Design review of a minibinder against a Stenotrophomonas secreted protein

The target is a secreted protein from Stenotrophomonas, possibly a single domain of it.

Target sequence: MKMSALPIGLTCALLMAPPVQAFPYVDLIDYPHQEANWDRFFALEGRLQHGFDAICGDTFCEGEYSDIRALRLRCSVDAVRGTVHECLWAFAASDLAVTPADGTVVARQPTWLCRLPLVAGTPVEAFHAALAARNPLHDPLPGTSQSAYDGLTECIY

Starting binder, 64 residues: MNLTIDELHVLVQFYDPKYEGNEYPESKQIDFLADILGLSREEVEDLKERAFKKYEEYLKEQNQ

Computed backbone of the complex, before any changes:
């Protein structure tokens, strides 16, 4: 159970203990690692999801897929500098199509991973503040005129 | 595996390895999904049960 990995595991665990410089990146939901930050992150994700859902029918959902769903935002944070490193926003659709040649009904479940157009060194608190409005999809990200919406048009289309 | 988009959303919300354990209350996650999906709490709970059942069946097939 633990015999073959014990010496190596113990040494690696001590060397890999969270020194500030060795493993500087964490999930945005863990920066800071507090229960209140969990609520703040899910509120942010919810606002973005509602914003996308509100416009999809008139934009992205008029094309091949009519039911594209924003599913998960995941951001990495440089915990030493307190800055957002990157954010990917995951989307999916689910559709059934009839194959004209043989009548087979097939499921299609495409996915998209869209990058938020963040400038380097965006502070975590500025990121949250820039996206605090009720519908932040079109609001400029810190230090740029680009919004989360601008990242979607280059990704989903 | 043939998931509706709502079933997929439920799986992404509840099966994310980052959120394993009960550090974030399940009741709050159900409320969040009910709001996002425009459903009642009971409808989300029903979706959750169906989605998890489909996912568990998928995993069994992968081990075959």
């Amino acid at each position: 159970m633990k015999m073959s990995a014990l010496p190596i595991g113990l040494t690696c665990a001590l060397l890999m203990a969270p020194p500030v410089q060795a493993f500087p990146y964490v999930d945005l939901i863990d920066y800071p690692h507090q229960e209140a930050n969990w609520d703040r992150f899910f509120a942010l994700e919810g606002r973005l999801q509602h914003g996308f859902d509100a416009i999809c029918g008139d934009t992205f959902c008029e094309g091949e897929y009519s039911d594209i769903r924003a599913l998960r935002l995941r951001c990495s944070v440089d915990a030493v500098r307190g800055t957002v490193h990157e954010c990917l926003w995951a989307f999916a659709a689910s559709d059934l199509a009839v194959t004209p040649a043989d009548g087979t009904v097939v499921a299609r479940q495409p996915t998209w991973l869209c990058r938020l157009p963040l400038v380097a060194g965006t502070p975590v608190e500025a990121f949250h503040a820039a996206l605090a409005a009720r519908n932040p999809l079109h609001d400029p990200l810190p230090g740029t005129s680009q919004s989360a919406y601008d990242g979607l048009t280059e990704c989903i289309y | 595996m043939n998931l509706t988009i709502d079933e997929l959303h439920v799986l992404v919300q509840f099966y994310d390895p980052k959120y394993e354990g009960n550090e974030y209350p399940e009741s709050k996650q159900i409320d969040f999904l009910a709001d996002i999906l425009g459903l009642s709490r009971e409808e989300v709970e029903d979706l959750k049960e169906r989605a998890f059942k489909k996912y568990e069946e998928y995993l069994k097939e992968q081990n075959q």

The site on the target spans helices and strands. The helices present aromatic Trp38 and Phe42, acidic Asp30, Glu35, Asp39 and Glu45, and polar Gln49 and His50. The strands present Leu71, Ala92 and Ala93 alongside basic Arg69, Arg72 and Arg74.

The binder starts with helix 1 against the strands, helix 2 against the helical surface, and a connecting loop touching both. Each step mutates the running best binder, initially the starting design. All structures and all gains or losses in binding are computed, and none has been checked by measurement.

1. With p.Leu3Ile, p.Lys18Met and p.Asp35Phe, predicted affinity falls far below that of the start. Originally, the backbone of binder Leu3 hydrogen-bonds to target Ser94 and Gln109, loop Lys18 pairs with target Asp30, and Asp35 in helix 2 bonds to target His50. Methionine and phenylalanine cannot reproduce those polar side-chain interactions, but the variant cannot be placed reliably, so the cause is uncertain.

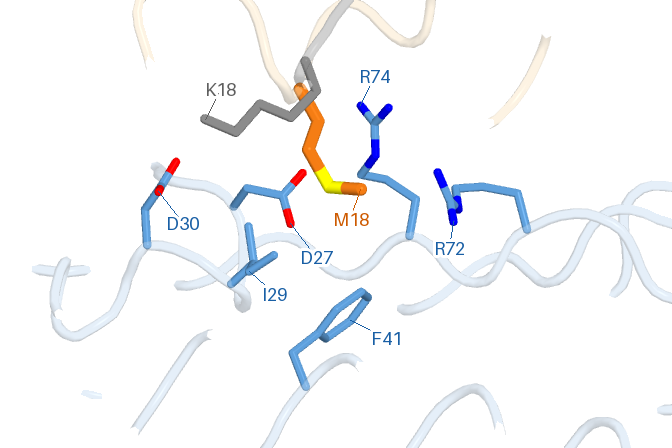
Binder p.Lys18Met, with the old side chain gray, the new one orange, and target residues including Asp27, Ile29 and Asp30 blue. Here and below, any dashes link polar atoms that lie close in one sampled model; only those that persist from model to model count as bonds in the text.

2. The combination p.Met1Asn, p.Gln13Val and p.Ile36Thr underperforms the start in silico. Binder residue 1 only grazes target Gln109 in either form. In helix 1, Val13 gives up glutamine's hydrogen bond to target Arg72. In helix 2, the smaller, more polar Thr36 keeps target Gln49 but loses Gly46 and His50. Either loss could contribute.

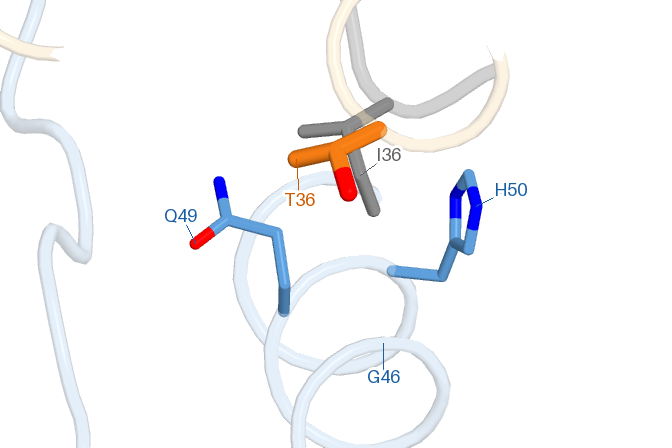
Binder p.Ile36Thr beside target Gly46, Gln49 and His50.

3. A variant carrying p.His9Ser, p.Gln13His and p.Tyr24Lys scores below the start. In helix 1, Ser9 loses target Arg69, while His13 still bonds to target Arg72. In helix 2, Lys24 stays against target Trp38 but lacks tyrosine's contacts with Phe42 and Asp39. Binder Tyr19 also loses its packing, and new contacts along helix 2 apparently do not compensate.

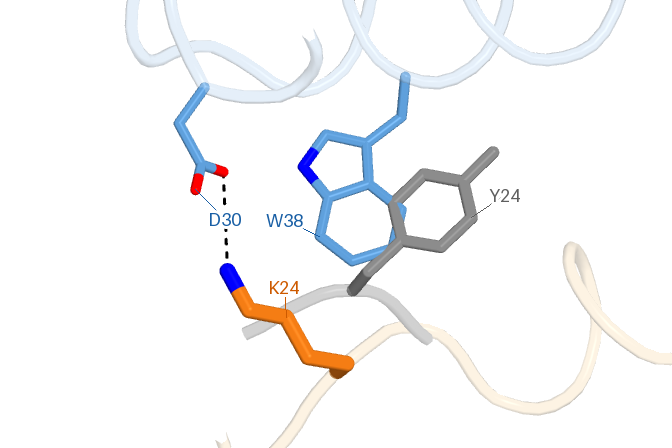
Binder p.Tyr24Lys near target Asp30 and Trp38, with the old binder laid onto the new pose.

4. With p.His9Ser and p.Pro25Leu, predicted affinity rises, and this becomes the running best. Binder Pro25 has no lasting target contact, whereas Leu25 rests on target Trp38 and Phe42. Leucine suits these aromatic faces and may also favor helix 2. Binder Ser9 touches target Leu71 but gives up Arg69, so leucine is the likelier source of the gain, although neither mutation is tested alone.

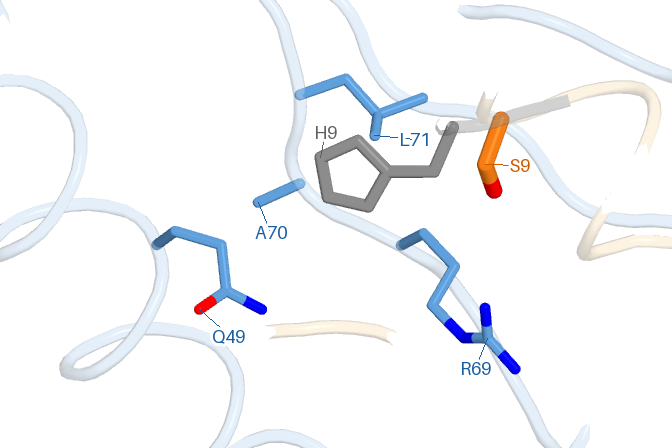
Binder p.His9Ser beside target Arg69, Ala70 and Leu71.

5. Adding p.Leu3Phe and p.Lys18Leu lowers predicted affinity. Binder Phe3 retains the hydrogen bonds to target Ser94 and Gln109, which use its backbone. Loop Leu18 still lies against target Asp27 but cannot form lysine's salt bridge to Asp30. Removing a positive charge beside these acids is a plausible cost.

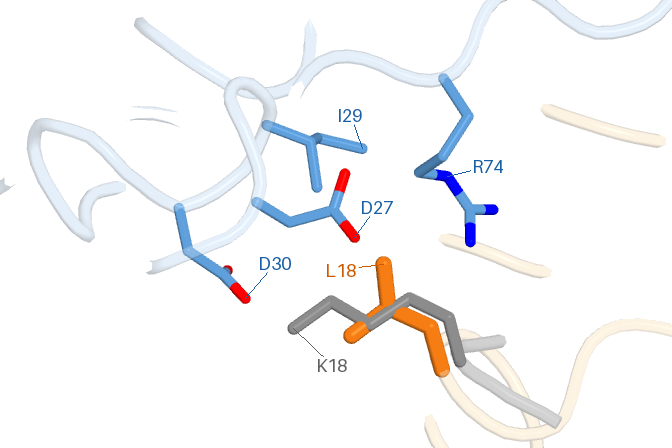
Binder p.Lys18Leu with target Asp27, Ile29, Asp30 and Arg74.

6. Together, p.Ser9His, p.Gln13Arg and p.Tyr24Lys outperform the running best in silico and are carried forward with Leu25. Restored binder His9 hydrogen-bonds to target Arg69 and the backbone of Ala70 and Leu71. Binder Arg13 turns a hydrogen bond with target Glu45 into a salt bridge, despite lying near positive target Arg72. Binder Lys24 trades a hydrogen bond to target Asp39 for a salt bridge to Glu35. Better charge pairing may explain the gain, but no mutation is isolated, and Lys24 also appears in the lower-scoring step 3.

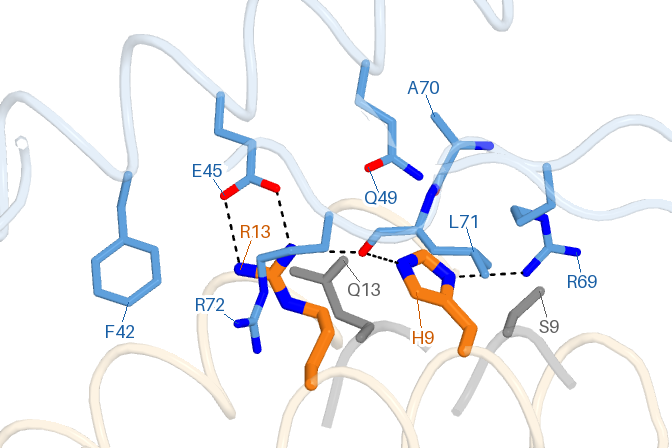
Binder p.Gln13Arg and p.Ser9His among target Glu45, Arg69, Ala70, Leu71 and Arg72.

7. Predicted affinity is lower with p.Lys18Arg, p.Lys28Arg and p.Asp35Leu. Loop Arg18 switches its salt bridge from target Asp30 to Asp27 and approaches target Arg72 and Arg74, where repulsion is possible. In helix 2, Leu35 loses the hydrogen bond to target His50. These changes may outweigh the bridge that binder Arg28 adds to target Glu35.

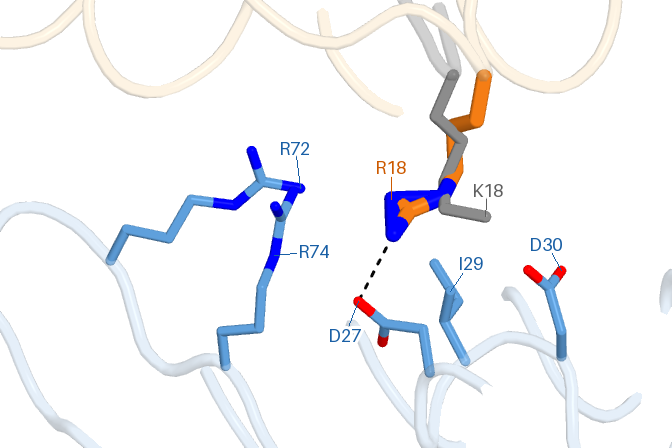
Binder p.Lys18Arg with target Asp27, Asp30, Arg72 and Arg74.

8. The pair p.Arg13Glu and p.Phe32Arg scores far below the running best. Binder Glu13 puts a negative charge beside target Glu45, replacing attraction with likely repulsion. In helix 2, Arg32 forms its own bridge to that glutamate but loses phenylalanine's contact with target Gly46, and binder Asp35 loses its bond to target His50. The relocated bridge does not appear to make up the difference.

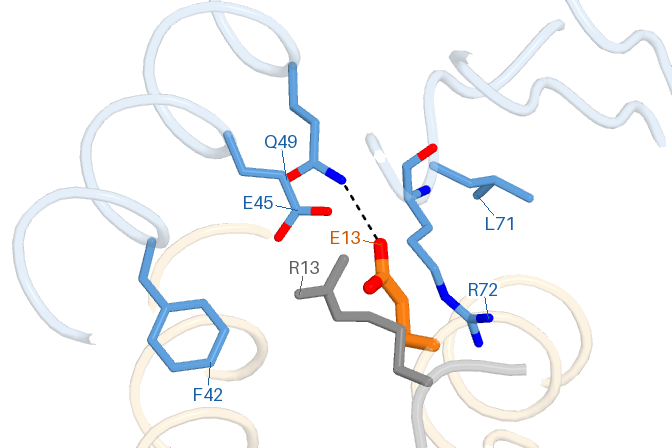
Binder p.Arg13Glu near target Glu45, Gln49 and Arg72.

9. Introducing p.Ile5Arg and p.Leu25Glu makes predicted affinity fall sharply. In the running best, Ile5 of helix 1 nestles against target Arg69, Ala92 and Ala93, while binder Leu25 covers target Trp38 and Phe42. Both mutations put charge where nonpolar side chains were packed, a likely penalty, though no trustworthy model of the complex is available to show it.

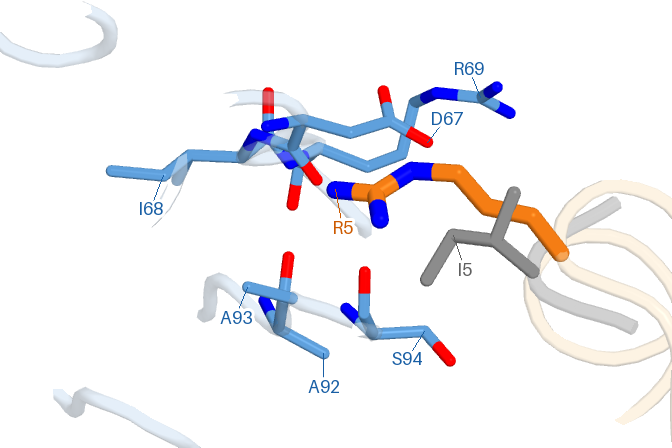
Binder p.Ile5Arg near target Arg69, Ala92 and Ala93, with the variant laid onto the earlier design's pose.

10. The set p.Asp6Pro, p.Leu25Phe and p.Phe32Asp greatly underperforms in silico. Binder Pro6 removes a salt bridge to target Arg69 and may distort helix 1. Binder Asp32 abandons the packing against target Phe42, Glu45 and Gly46 and brings like charge near that glutamate. Binder Phe25 still meets target Trp38 and Phe42, making it the least obvious suspect.

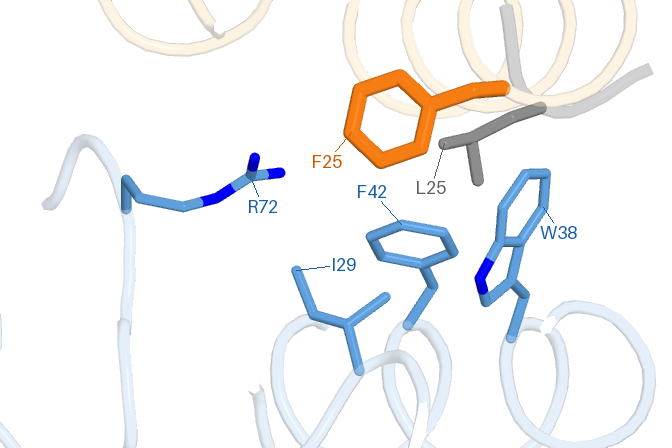
Binder p.Leu25Phe beside target Trp38 and Phe42.

11. Predicted affinity is much lower with p.Ile5Tyr, p.Arg13Gln and p.Ile36Thr. Binder Tyr5 holds no steady contact, perhaps because its ring is too bulky for isoleucine's place, and neighboring Asp6 and His9 lose their bonds to target Arg69. Binder Gln13 lacks the bridge to target Glu45, and Thr36 again loses target His50. The losses involve both binder helices.

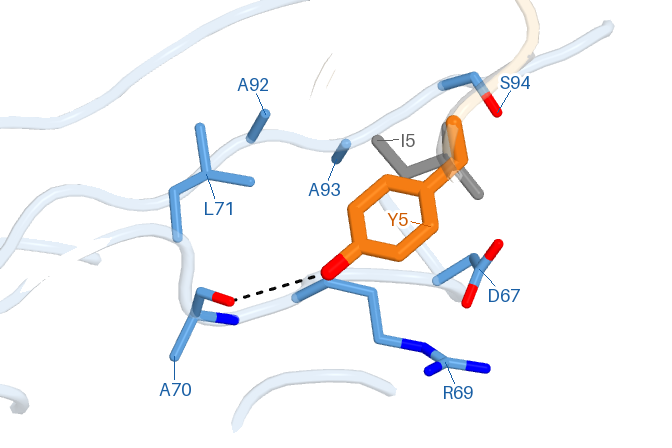
Binder p.Ile5Tyr with target Arg69, Ala92, Ala93 and Ser94.

12. With p.Arg13Ser and p.Asn22Ile, the design scores far below the running best. Short binder Ser13 keeps a backbone hydrogen bond to target Arg72 but no longer reaches Glu45, and binder His9 disengages from target Arg69. Loop residue 22 merely brushes target Trp38 beforehand and has no stable contact afterward, so position 13 seems the likelier cause.

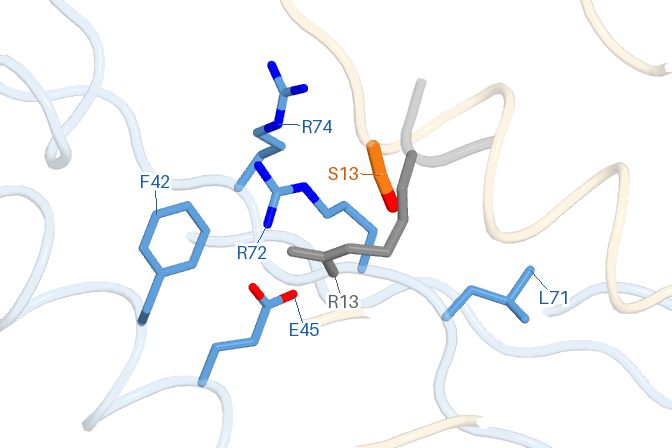
Binder p.Arg13Ser near target Glu45, Leu71 and Arg72.

13. After p.Phe32Tyr and p.Ile36Val, predicted affinity is essentially unchanged, and neither is kept. Binder Tyr32 preserves the ring's contacts with target Phe42, Glu45 and Gly46 and adds a hydrogen bond to Gln49. Binder Val36 still touches target Gln49 and His50. Similarly sized threonine loses the latter contact, suggesting that nonpolar character matters here.

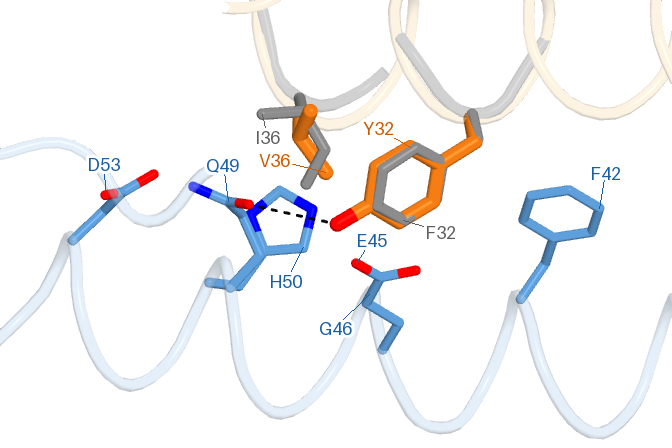
Binder p.Phe32Tyr and p.Ile36Val along target Phe42, Glu45, Gly46, Gln49 and His50.

14. Combining p.Asp16Glu, p.Gln29Tyr and p.Phe32Gln brings a steep fall in predicted affinity. Beforehand, loop Asp16 bridges target Arg72 and Arg74, while binder Gln29 and Phe32 lie against target Phe42. A longer acid, added bulk or a missing ring could each disturb this fit, but the variant's placement is too uncertain for contacts to explain the result.

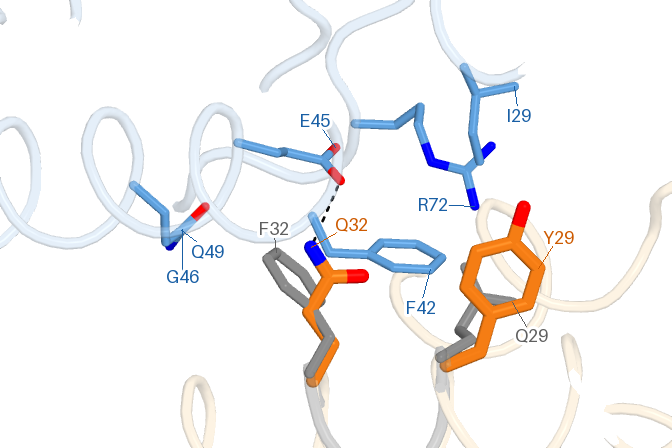
Binder p.Phe32Gln and p.Gln29Tyr near target Phe42, Glu45, Gly46 and Arg72.

15. The variant with p.Lys28Arg and p.Leu37Gln scores about level with the running best, which stays. Like lysine, binder Arg28 lies across target Trp38 and Phe42 and pairs with Asp39. Residue 37 in helix 2 only skims target Arg69 either way. This apparent tolerance of Arg28 points toward the other mutations as the cost in step 7.

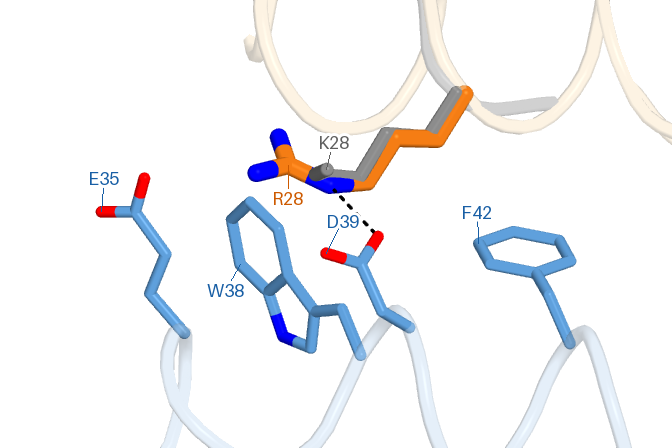
Binder p.Lys28Arg with target Glu35, Trp38, Asp39 and Phe42.

16. A design with p.Ile5Val, p.Val12Ile and p.Arg13Ile underperforms by a wide margin in silico. In helix 1, Val5 exchanges target Ala92 for Ser94, and Ile12 keeps target Leu71. Binder Ile13 touches target Arg72 but loses arginine's polar interactions, including the Glu45 bridge, while binder His9 loses target Arg69 and Ala70. Disruption of this polar network probably contributes.

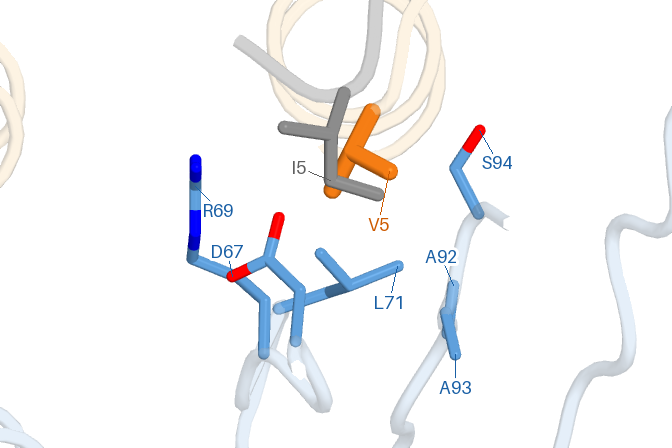
Binder p.Ile5Val beside target Arg69, Ala92, Ala93 and Ser94.

The overall best design comes from step 6. It differs from the start by p.Gln13Arg, p.Tyr24Lys and p.Pro25Leu, has much higher predicted affinity, and forms a confidently modelled interface.

Final sequence: MNLTIDELHVLVRFYDPKYEGNEKLESKQIDFLADILGLSREEVEDLKERAFKKYEEYLKEQNQ

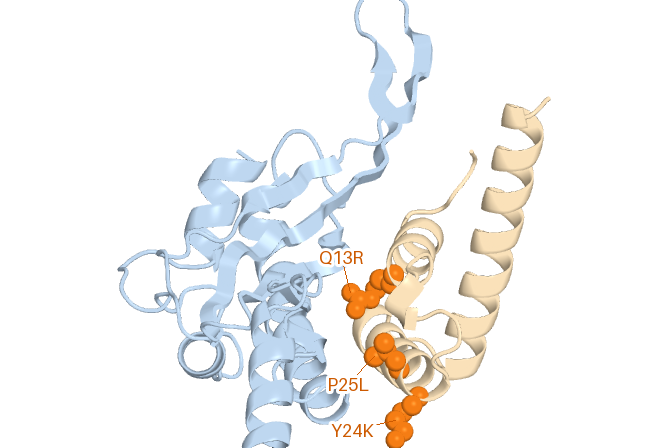
The final complex, with the target pale blue, the binder pale orange, and side chains that differ from the start as orange spheres.

Because every step combines mutations, preferences at single positions are inferences. Along the target's strands, the predictions favor branched nonpolar side chains at binder positions 5 and 12, with Asp6 and His9 engaging target Arg69. They favor binder Arg13 reaching target Glu45: every variant that replaces this arginine scores far lower. In the loop, they support keeping Asp16 against target Arg72 and Arg74, and Lys18 against target Asp30.

On helix 2, the predictions favor Leu25 over target Trp38 and Phe42, flanked by binder Lys24 for target Glu35 and lysine or arginine at 28 for target Asp39. They also favor phenylalanine or tyrosine at binder position 32, Asp35 for target His50, and isoleucine or valine at 36. They argue against charge or a bulky ring at binder position 5, proline at 6, acids at 13 or 25, nonpolar replacements at 18 or 35, loss of the ring at 32, and threonine at 36.